# Shaping a nanobody against a T9SS C-terminal domain

The target is a T9SS C-terminal target domain-containing protein from Ignavibacteriota, and the sequence used here may be just one domain of it.

Target sequence: MEFELLQNYPNPFNPTTTIKFTIPNVGDEYIRPLQTRLIVYDILGREVATLVNTKLQSGNHEVKFDGRNLSSGVYFYKLDVDNIYSASKKMMLIK

The starting binder is a 122-residue nanobody: EVQLVESGGGLVQPGGSLTLSCAASGFTFSNYDMAWYRQAPGKKRELVAGILIDGSAGYADSVKGRFTISRDNAKNSVYLQMNSLRAEDTAVYYCAAIADDFVFSGGVLAYWGQGTLVTVSS

Folding the sequences together gives this model.
């Protein structure tokens, strides 16, 4: 499995969307969960939600994000795995 | 120099239609998500419709079913077809090109046009 952060779907969204990502194998004989953070930021770089902050096994994962209490606008979500892999993507909330 | 130039605004009766156009230059248009915002007097600017680089579109609940956003990458243009207009649609309408990576850009969200006035009145 390769590290990957997918574009949320639906996008634009109202008010819910699904974010999918892949936690890679680290090439170890023993596969262990990796510390994973998935955080949503507003346009000013302020954290507005933490979707994942735990150790996760390698493989495919998905989480739902509910923007009901946020203003319409552009947001970013950033995935960090084991402080080694990171990626971010843009999403548009239109309520 | 980045430019977004809106046109097509005007005075229209309730129930009428208008098409807004936004012509873009000075950047690679096909790489930007595009949006229409509006600002009524005394109100804050609000996102009305957005269209992504892949053509996926979304709409505010207040305009869904009445407005259609579209883009033409060959013409570097984005459009807003507005049907069944109501008095509450009266506003200055702004075209915006949405920044891809705010974390490294120092806070520049979007390029903006100067706006085009839409007045819906009897």
């Amino acid at each position: 499995m390769e590290f990957e952060l997918l574009q949320n779907y639906p996008n634009p969204f109202n008010p819910t969307t699904t974010i999918k990502f892949t936690i890679p194998n680290v090439g170890d004989e023993y596969i262990r969960p990796l510390q994973t953070r998935l955080i949503v930021y507003d346009i000013l770089g302020r954290e507005v939600a933490t979707l994942v902050n735990t150790k996760l096994q390698s493989g495919n994962h998905e989480v739902k994000f509910d923007g009901r209490n946020l203003s319409s606008g552009v947001y970013f979500y950033k995935l960090d795995v084991d402080n080694i892999y990171s990626a971010s993507k843009k999403m548009m909330l239109i309520k | 120099e980045v430019q977004l130039v809106e046109s097509g605004g005007g005075l229209v009766q309730p129930g009428g239609s208008l098409t807004l156009s936004c012509a873009a230059s000075g950047f690679t248009f096909s790489n930007y998500d595009m949006a229409w915002y509006r600002q009524a007097p005394g109100k804050k600017r609000e996102l009305v419709a957005g269209i992504l680089i892949d053509g996926s579109a979304g709409y505010a609940d207040s305009v869904k079913g009445r407005f259609t956003i579209s883009r033409d990458n060959a013409k570097n243009s984005v459009y807003l077809q507005m049907n069944s207009l109501r008095a509450e649609d009266t506003a200055v309408y702004y075209c915006a090109a949405i920044a891809d990576d705010f974390v490294f850009s120092g806070g520049v969200l979007a390029y903006w046009g100067q706006g085009t006035l839409v007045t819906v009145s009897s």

The site on the target combines strand residues, including Val74, Phe76, Lys90 and Met92, with loop residues such as Asn11, Pro12, Ile43 and Ile94. Numbering is sequential along each chain, with no antibody scheme.

At the start, the nanobody's Asp33 in CDR1 forms a salt bridge with target Lys90, and its Leu52 in CDR2 rests against target Asn11 and Pro12. CDR3 supplies hydrophobic contacts through Ile98, Phe102 and Leu109, while framework Leu47 and Asp61 reach the target's C-terminal end. Every structure and change in binding described here is computed, not measured.

## CDR1 and the flanks of CDR3

True or false: p.Asn31Asp/p.Ala99Arg changes the starting nanobody's predicted binding very little? False; it improves, and the pair is carried forward as the incumbent, the best design so far.

Binder position 31 in CDR1 has no lasting contact with the target as either Asn or Asp. In CDR3, Ala99 makes a backbone hydrogen bond to target Lys90, whereas Arg99 only grazes that lysine. These contacts do not explain the gain, and neither replacement can take the credit alone.

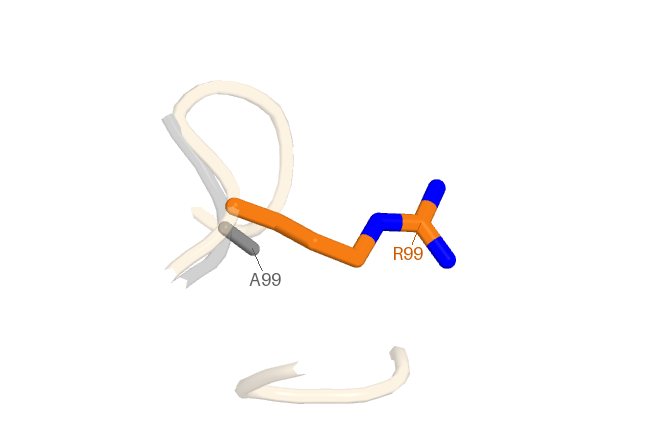
The p.Ala99Arg replacement, with the old side chain gray and the new one orange; target residues, blue in other close-ups, are too distant to be drawn. These views use one predicted model apiece and draw its polar contacts as dashes; the text follows the consensus of the predictions, so the two can differ.

Relative to the incumbent, is p.Asp33Tyr predicted to be a tighter or a looser binder? Looser.

The tyrosine hydrogen-bonds to target Asn11 and the backbone of Lys90, and lies against Lys90 and Met91. However, the salt bridge is gone, and binder Leu109 leaves target Val74. A neutral ring seems a poor exchange for a short carboxylate paired with the lysine's positive charge.

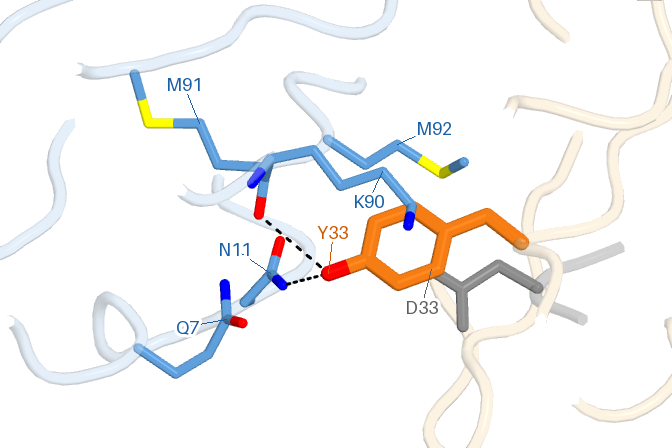
The p.Asp33Tyr replacement with target Gln7, Asn11, Lys90, Met91 and Met92.

Which way does computed affinity move with p.Ala110Ile? Upward, and Ile110 joins the incumbent.

Ala110, late in CDR3, makes no persistent contact, while isoleucine just reaches target Ile43 and Val74. A larger aliphatic group plausibly suits this hydrophobic patch, though the touch is light. Binder Leu109 again loses target Val74, so that loss need not be harmful in itself.

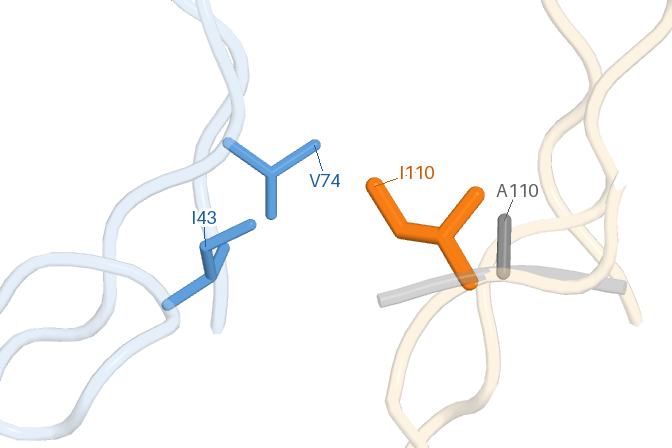
The p.Ala110Ile replacement beside target Ile43 and Val74.

## The middle of CDR3 and the CDR2 loop

Is modelled binding enhanced by p.Val103Leu? No, it is essentially unaltered, and the incumbent stays.

Binder Val103 sits against target Leu44 and Phe76, and leucine holds on to neither. Since giving up this packing costs so little, it probably contributes little to begin with.

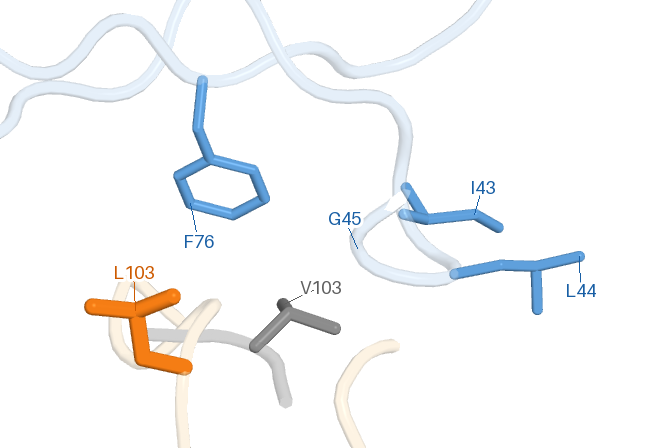
The p.Val103Leu replacement with target Ile43, Leu44, Gly45 and Phe76.

Is p.Leu52Trp a gain-of-affinity replacement? No, it sharply reduces predicted affinity and is dropped.

In the incumbent, binder Leu52 nestles against target Asn11, Pro12 and Met92. With tryptophan, the nanobody cannot be placed reliably on the target, so there are no new contacts to read. The likely difficulty is that an indole ring needs more room than this spot offers.

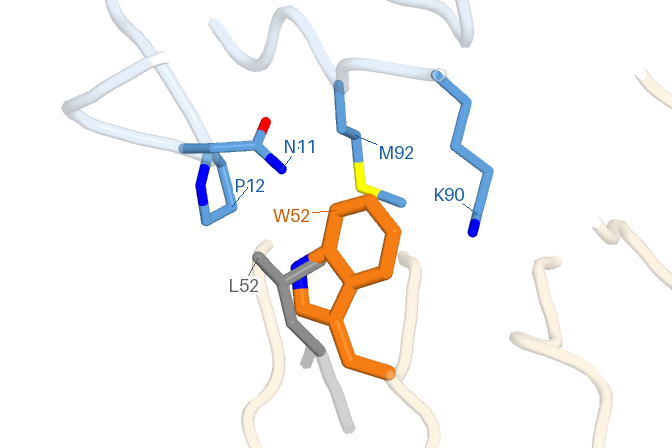
The p.Leu52Trp replacement with target Asn11, Pro12, Lys90 and Met92.

True or false: p.Asp101Leu makes little difference to computed binding? True, so Asp101 remains.

Neither side chain at this CDR3 position engages the target consistently. Exchanging a charge for a hydrophobic group is a big chemical change, but here it apparently has no partner to act on.

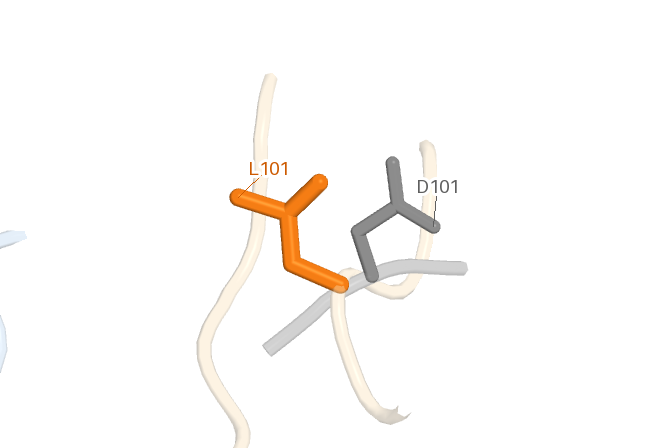
The p.Asp101Leu replacement, with no target residue near enough to draw.

Is the p.Val103Pro variant expected to bind more tightly or more loosely than the incumbent? More tightly, and it becomes the new incumbent.

Like leucine before it, proline gives up valine's contacts with target Leu44 and Phe76. This time, though, binder Ile110 settles against target Val74. Proline restricts the backbone, so it may favor a CDR3 shape that presents other residues better, something leucine would not enforce.

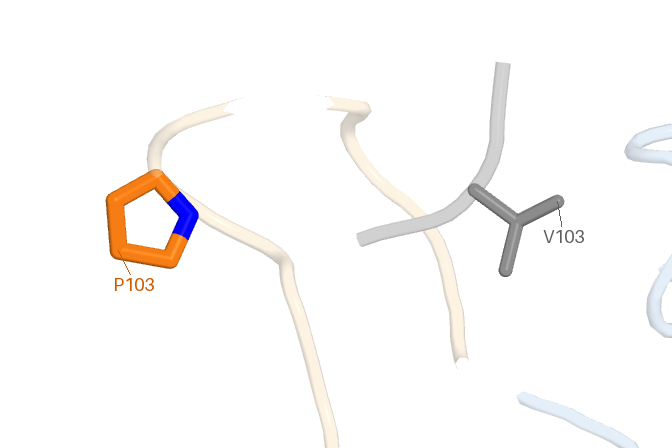
The p.Val103Pro replacement, with the old binder laid onto the new pose and no target residue close enough to show.

In which direction does p.Ser56Thr move predicted affinity? Neither; it stays put, and serine is retained.

Both residues at this CDR2 position skim target Asn11 and Pro12. Threonine's extra methyl group finds no new partner, and binder Leu52 loses touch with target Met92 at no evident cost.

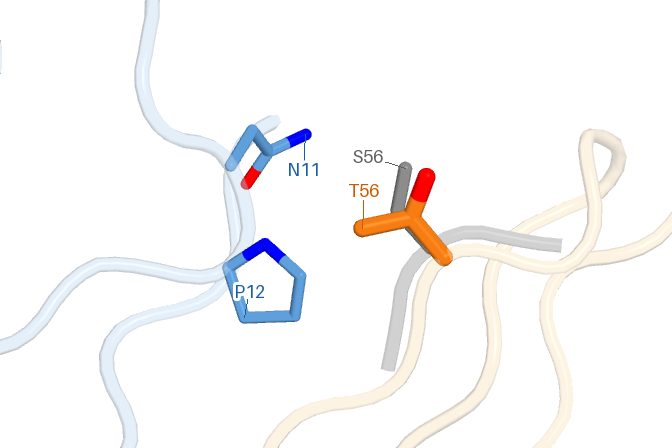
The p.Ser56Thr replacement beside target Asn11 and Pro12.

Does p.Ala57Ser enhance modelled binding? No, it is much the same, and the incumbent stands.

Alanine and serine each brush target Pro12. The added hydroxyl gains no hydrogen bond to the target, which suggests an edge position where either small residue will do.

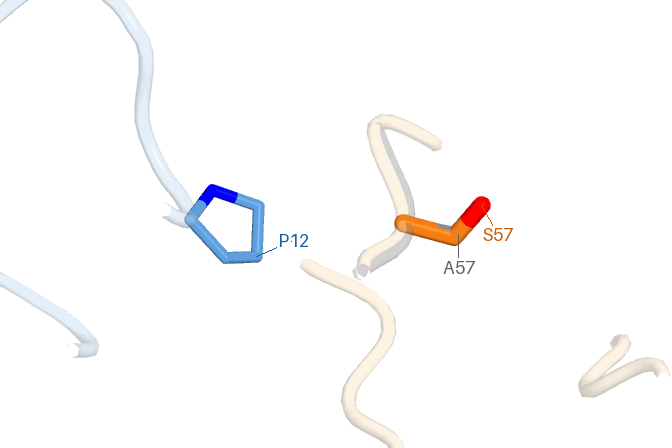
The p.Ala57Ser replacement next to target Pro12.

Does p.Leu52Ser/p.Ala57Ile bring a gain in affinity? No, predicted affinity falls, and neither replacement is kept.

Binder Ser52 hydrogen-bonds to the backbone of target Asn11 but gives up leucine's packing, while Ile57 only grazes target Pro12, as alanine does. Binder Asp33 and Ile98 pick up contact with target Met92. In the framework, Leu47 loses target Ser72 and Met92, and Asp61 loses its hydrogen bond to target Asn14. The missing hydrophobic bulk at binder position 52 is a plausible cause, but this round does not separate the two replacements.

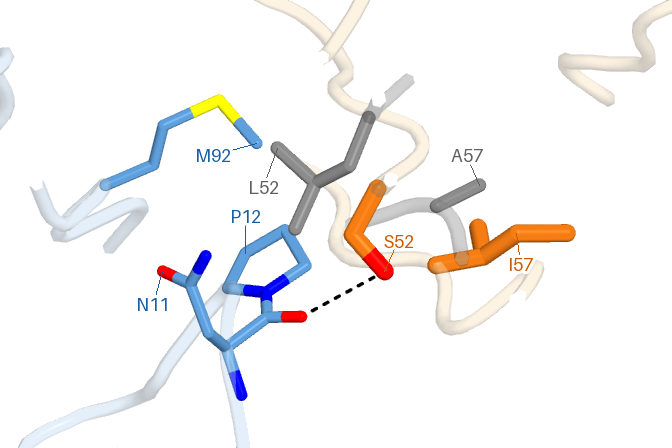
The p.Leu52Ser/p.Ala57Ile replacements with target Asn11, Pro12 and Met92.

## Around target Lys90

True or false: p.Asp33Glu/p.Leu52Ile leaves expected binding about where it is? False; it deteriorates, and the pair is set aside.

Binder Glu33 keeps a salt bridge with target Lys90 and also leans against it, and binder Asp100 forms a salt bridge to the same lysine. Ile52 holds target Asn11 and Pro12 but not Met92, and binder Ile110 slips off target Val74. The longer acid may nudge the binder out of its preferred seating, although this round alone cannot assign the blame.

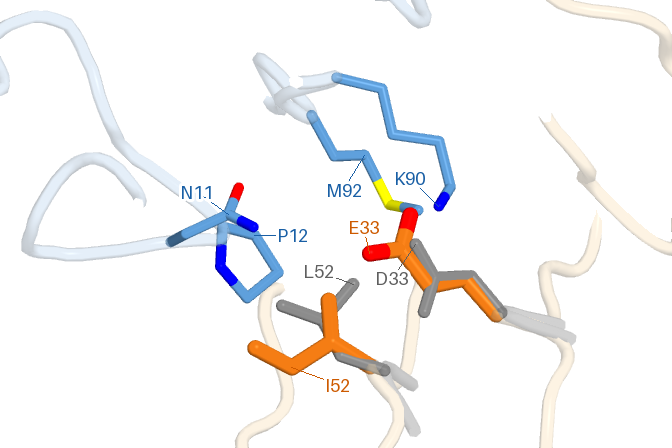
The p.Asp33Glu/p.Leu52Ile replacements with target Asn11, Pro12, Lys90 and Met92.

Compared with the incumbent, is p.Ile98Leu/p.Phe102Tyr modelled as tighter or looser? Far looser, so the incumbent holds.

Binder Leu98 keeps isoleucine's partners, target Val74 and Lys90. Binder Phe102 lies across target Phe76, Ser88, Lys89 and Lys90, but tyrosine retains only Ser88 and hydrogen-bonds to target Ser86. Binder Leu47, Leu52 and Ile110 also shed contacts, while Asp33, Asp100 and Val108 gain some. The hydroxyl's need for a polar partner may draw the ring off its seat, though Leu98 could contribute too.

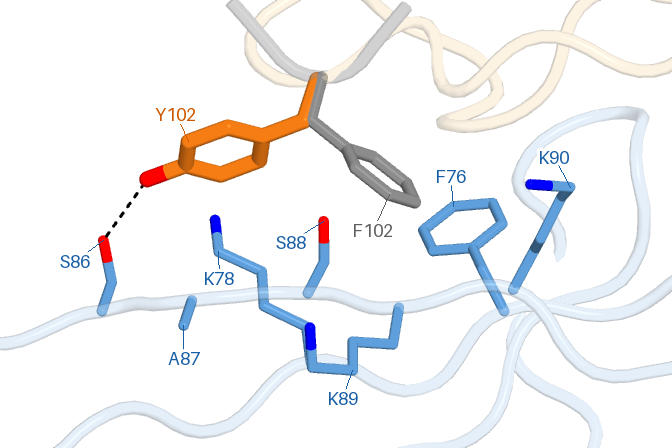
The p.Phe102Tyr replacement with target Phe76, Lys78 and Ser86 through Lys90.

## The flanks of CDR2 and the later part of CDR3

Where does computed affinity go with p.Gly50Asp/p.Ile98Leu? Steeply downward, and the pair is discarded.

Binder Gly50 lies just within reach of target Pro12, Met92 and Ile94, and binder Ile98 meets target Val74 and Lys90. The variant yields no trustworthy bound arrangement. A carboxylate forced against a hydrophobic surface would plausibly be costly. Yet Leu98 appears in this large loss and the previous one, and is never tested alone.

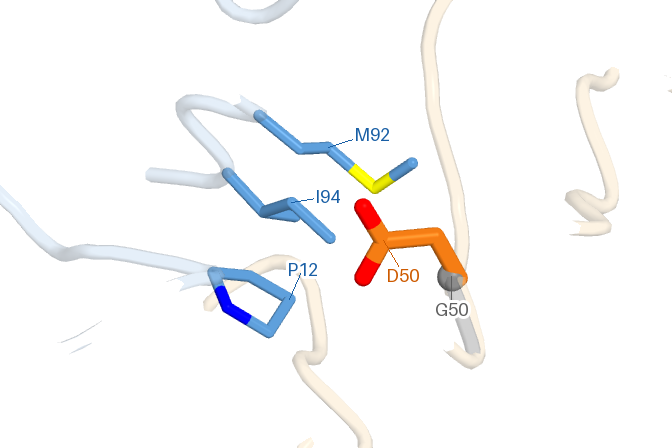
The p.Gly50Asp replacement, with the variant laid onto the earlier design's pose beside target Pro12, Met92 and Ile94.

Is predicted binding enhanced by p.Val108Phe? No, it is greatly diminished, and valine stays.

Binder Val108 fits against target Phe76 and Lys90. Phenylalanine keeps neither contact, and binder Phe102 also comes away from target Ser88, Lys89 and Lys90. The compact valine seems to support a CDR3 arrangement that cannot accommodate a ring at this position.

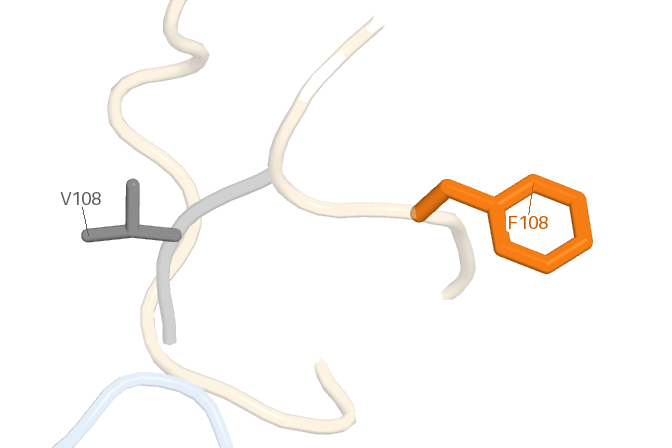
The p.Val108Phe replacement, with the old binder laid onto the new pose and no target residue within drawing range.

Does p.Gly58Ile count as a gain-of-affinity replacement? No, expected affinity drops a long way, so glycine remains.

Binder Gly58 lightly touches target Pro12 and Ile94, and with isoleucine no dependable complex emerges. The light touch may mean that the backbone already passes close to the target, leaving no space for a branched side chain.

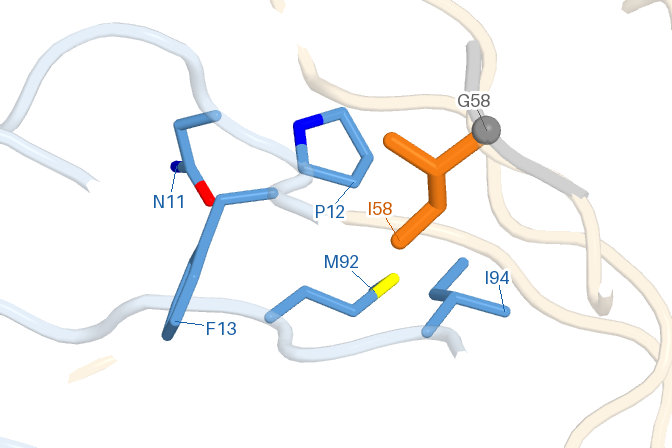
The p.Gly58Ile variant laid onto the earlier design's pose, with target Asn11, Pro12, Phe13, Met92 and Ile94.

True or false: p.Leu52Ile on its own hardly changes modelled binding? True, and the incumbent keeps leucine.

Isoleucine preserves the contacts with target Asn11 and Pro12 and loses Met92, which again looks dispensable. Because Ile52 is tolerated alone, the earlier setback with p.Asp33Glu/p.Leu52Ile points to Glu33, either by itself or in combination.

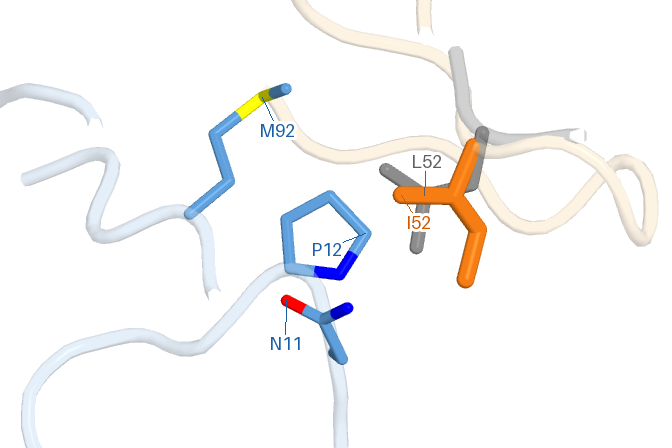
The p.Leu52Ile replacement with target Asn11, Pro12 and Met92.

Is p.Gly107Asp/p.Val108Tyr predicted to bind more tightly or more loosely than the incumbent? More loosely, and it is not adopted.

Binder Gly107 skims target Phe76, and Val108 rests on target Phe76 and Lys90, but neither new residue stays in contact. Binder Phe102 loses target Lys89 and Lys90, and binder Ile110 loses target Val74. This echoes the disruption seen with Phe108, although the part played by Asp107 is unresolved.

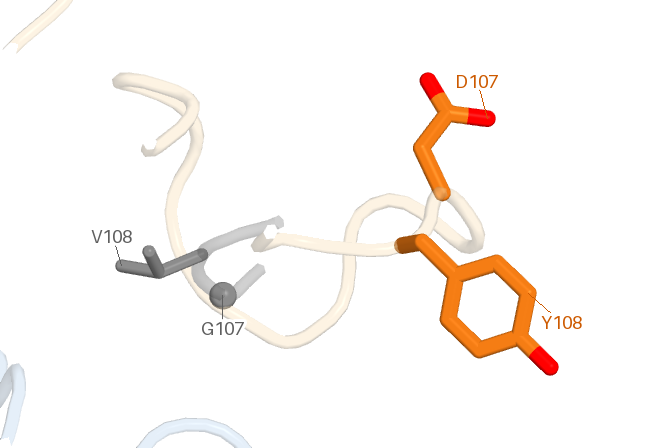
The p.Gly107Asp/p.Val108Tyr replacements, with the old binder laid onto the new pose and no target residue near enough to appear.

## The whole interface

The best design overall carries p.Asn31Asp/p.Ala99Arg/p.Val103Pro/p.Ala110Ile. It is predicted to bind far better than the starting nanobody, and its interface is modelled with confidence.

Final sequence: EVQLVESGGGLVQPGGSLTLSCAASGFTFSDYDMAWYRQAPGKKRELVAGILIDGSAGYADSVKGRFTISRDNAKNSVYLQMNSLRAEDTAVYYCAAIRDDFPFSGGVLIYWGQGTLVTVSS

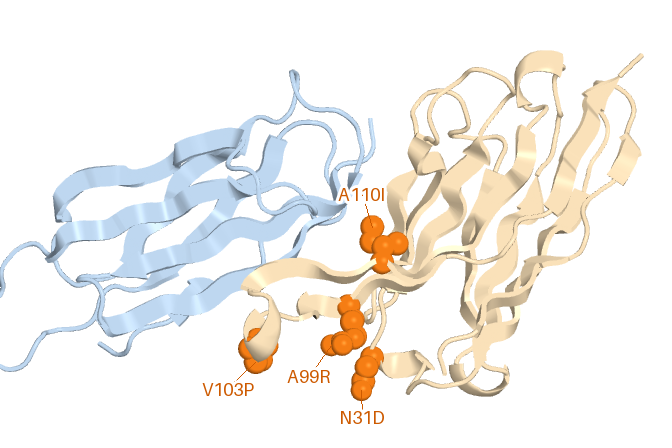
The final complex, with the target pale blue, the binder pale orange and the side chains that differ from the start as orange spheres.

The predictions favor a binder that meets target Lys90 with a short acid and surrounds it with hydrophobic side chains. Binder Asp33 supplies the salt bridge, Ile98 spans target Val74 and Lys90, and the Phe102 ring and compact Val108 cover target Phe76 and Lys90. Isoleucine at binder position 110 is favored beside target Ile43 and Val74, as is proline at 103, probably for loop shape. Binder Asp31 and Arg99 are supported only as a pair.

Against target Asn11 and Pro12, the predictions favor a medium aliphatic residue, leucine or isoleucine, at binder position 52, with glycine kept at 58 and probably at 50. Framework Leu47 covers target Ser72, Gly73, Met92 and Ile94, and framework Asp61 hydrogen-bonds to target Asn14 and the backbone of Lys95, though neither is tested by replacement.

On the binder, the predictions argue against aromatic rings at 33, 52 and 108 and against bulk at 58. Paired replacements also cast doubt on Glu33, Asp50, Ser52, Leu98 and Tyr102. Extra hydrogen bonds or salt bridges bring no predicted gain in these rounds when they arrive at the expense of existing packing.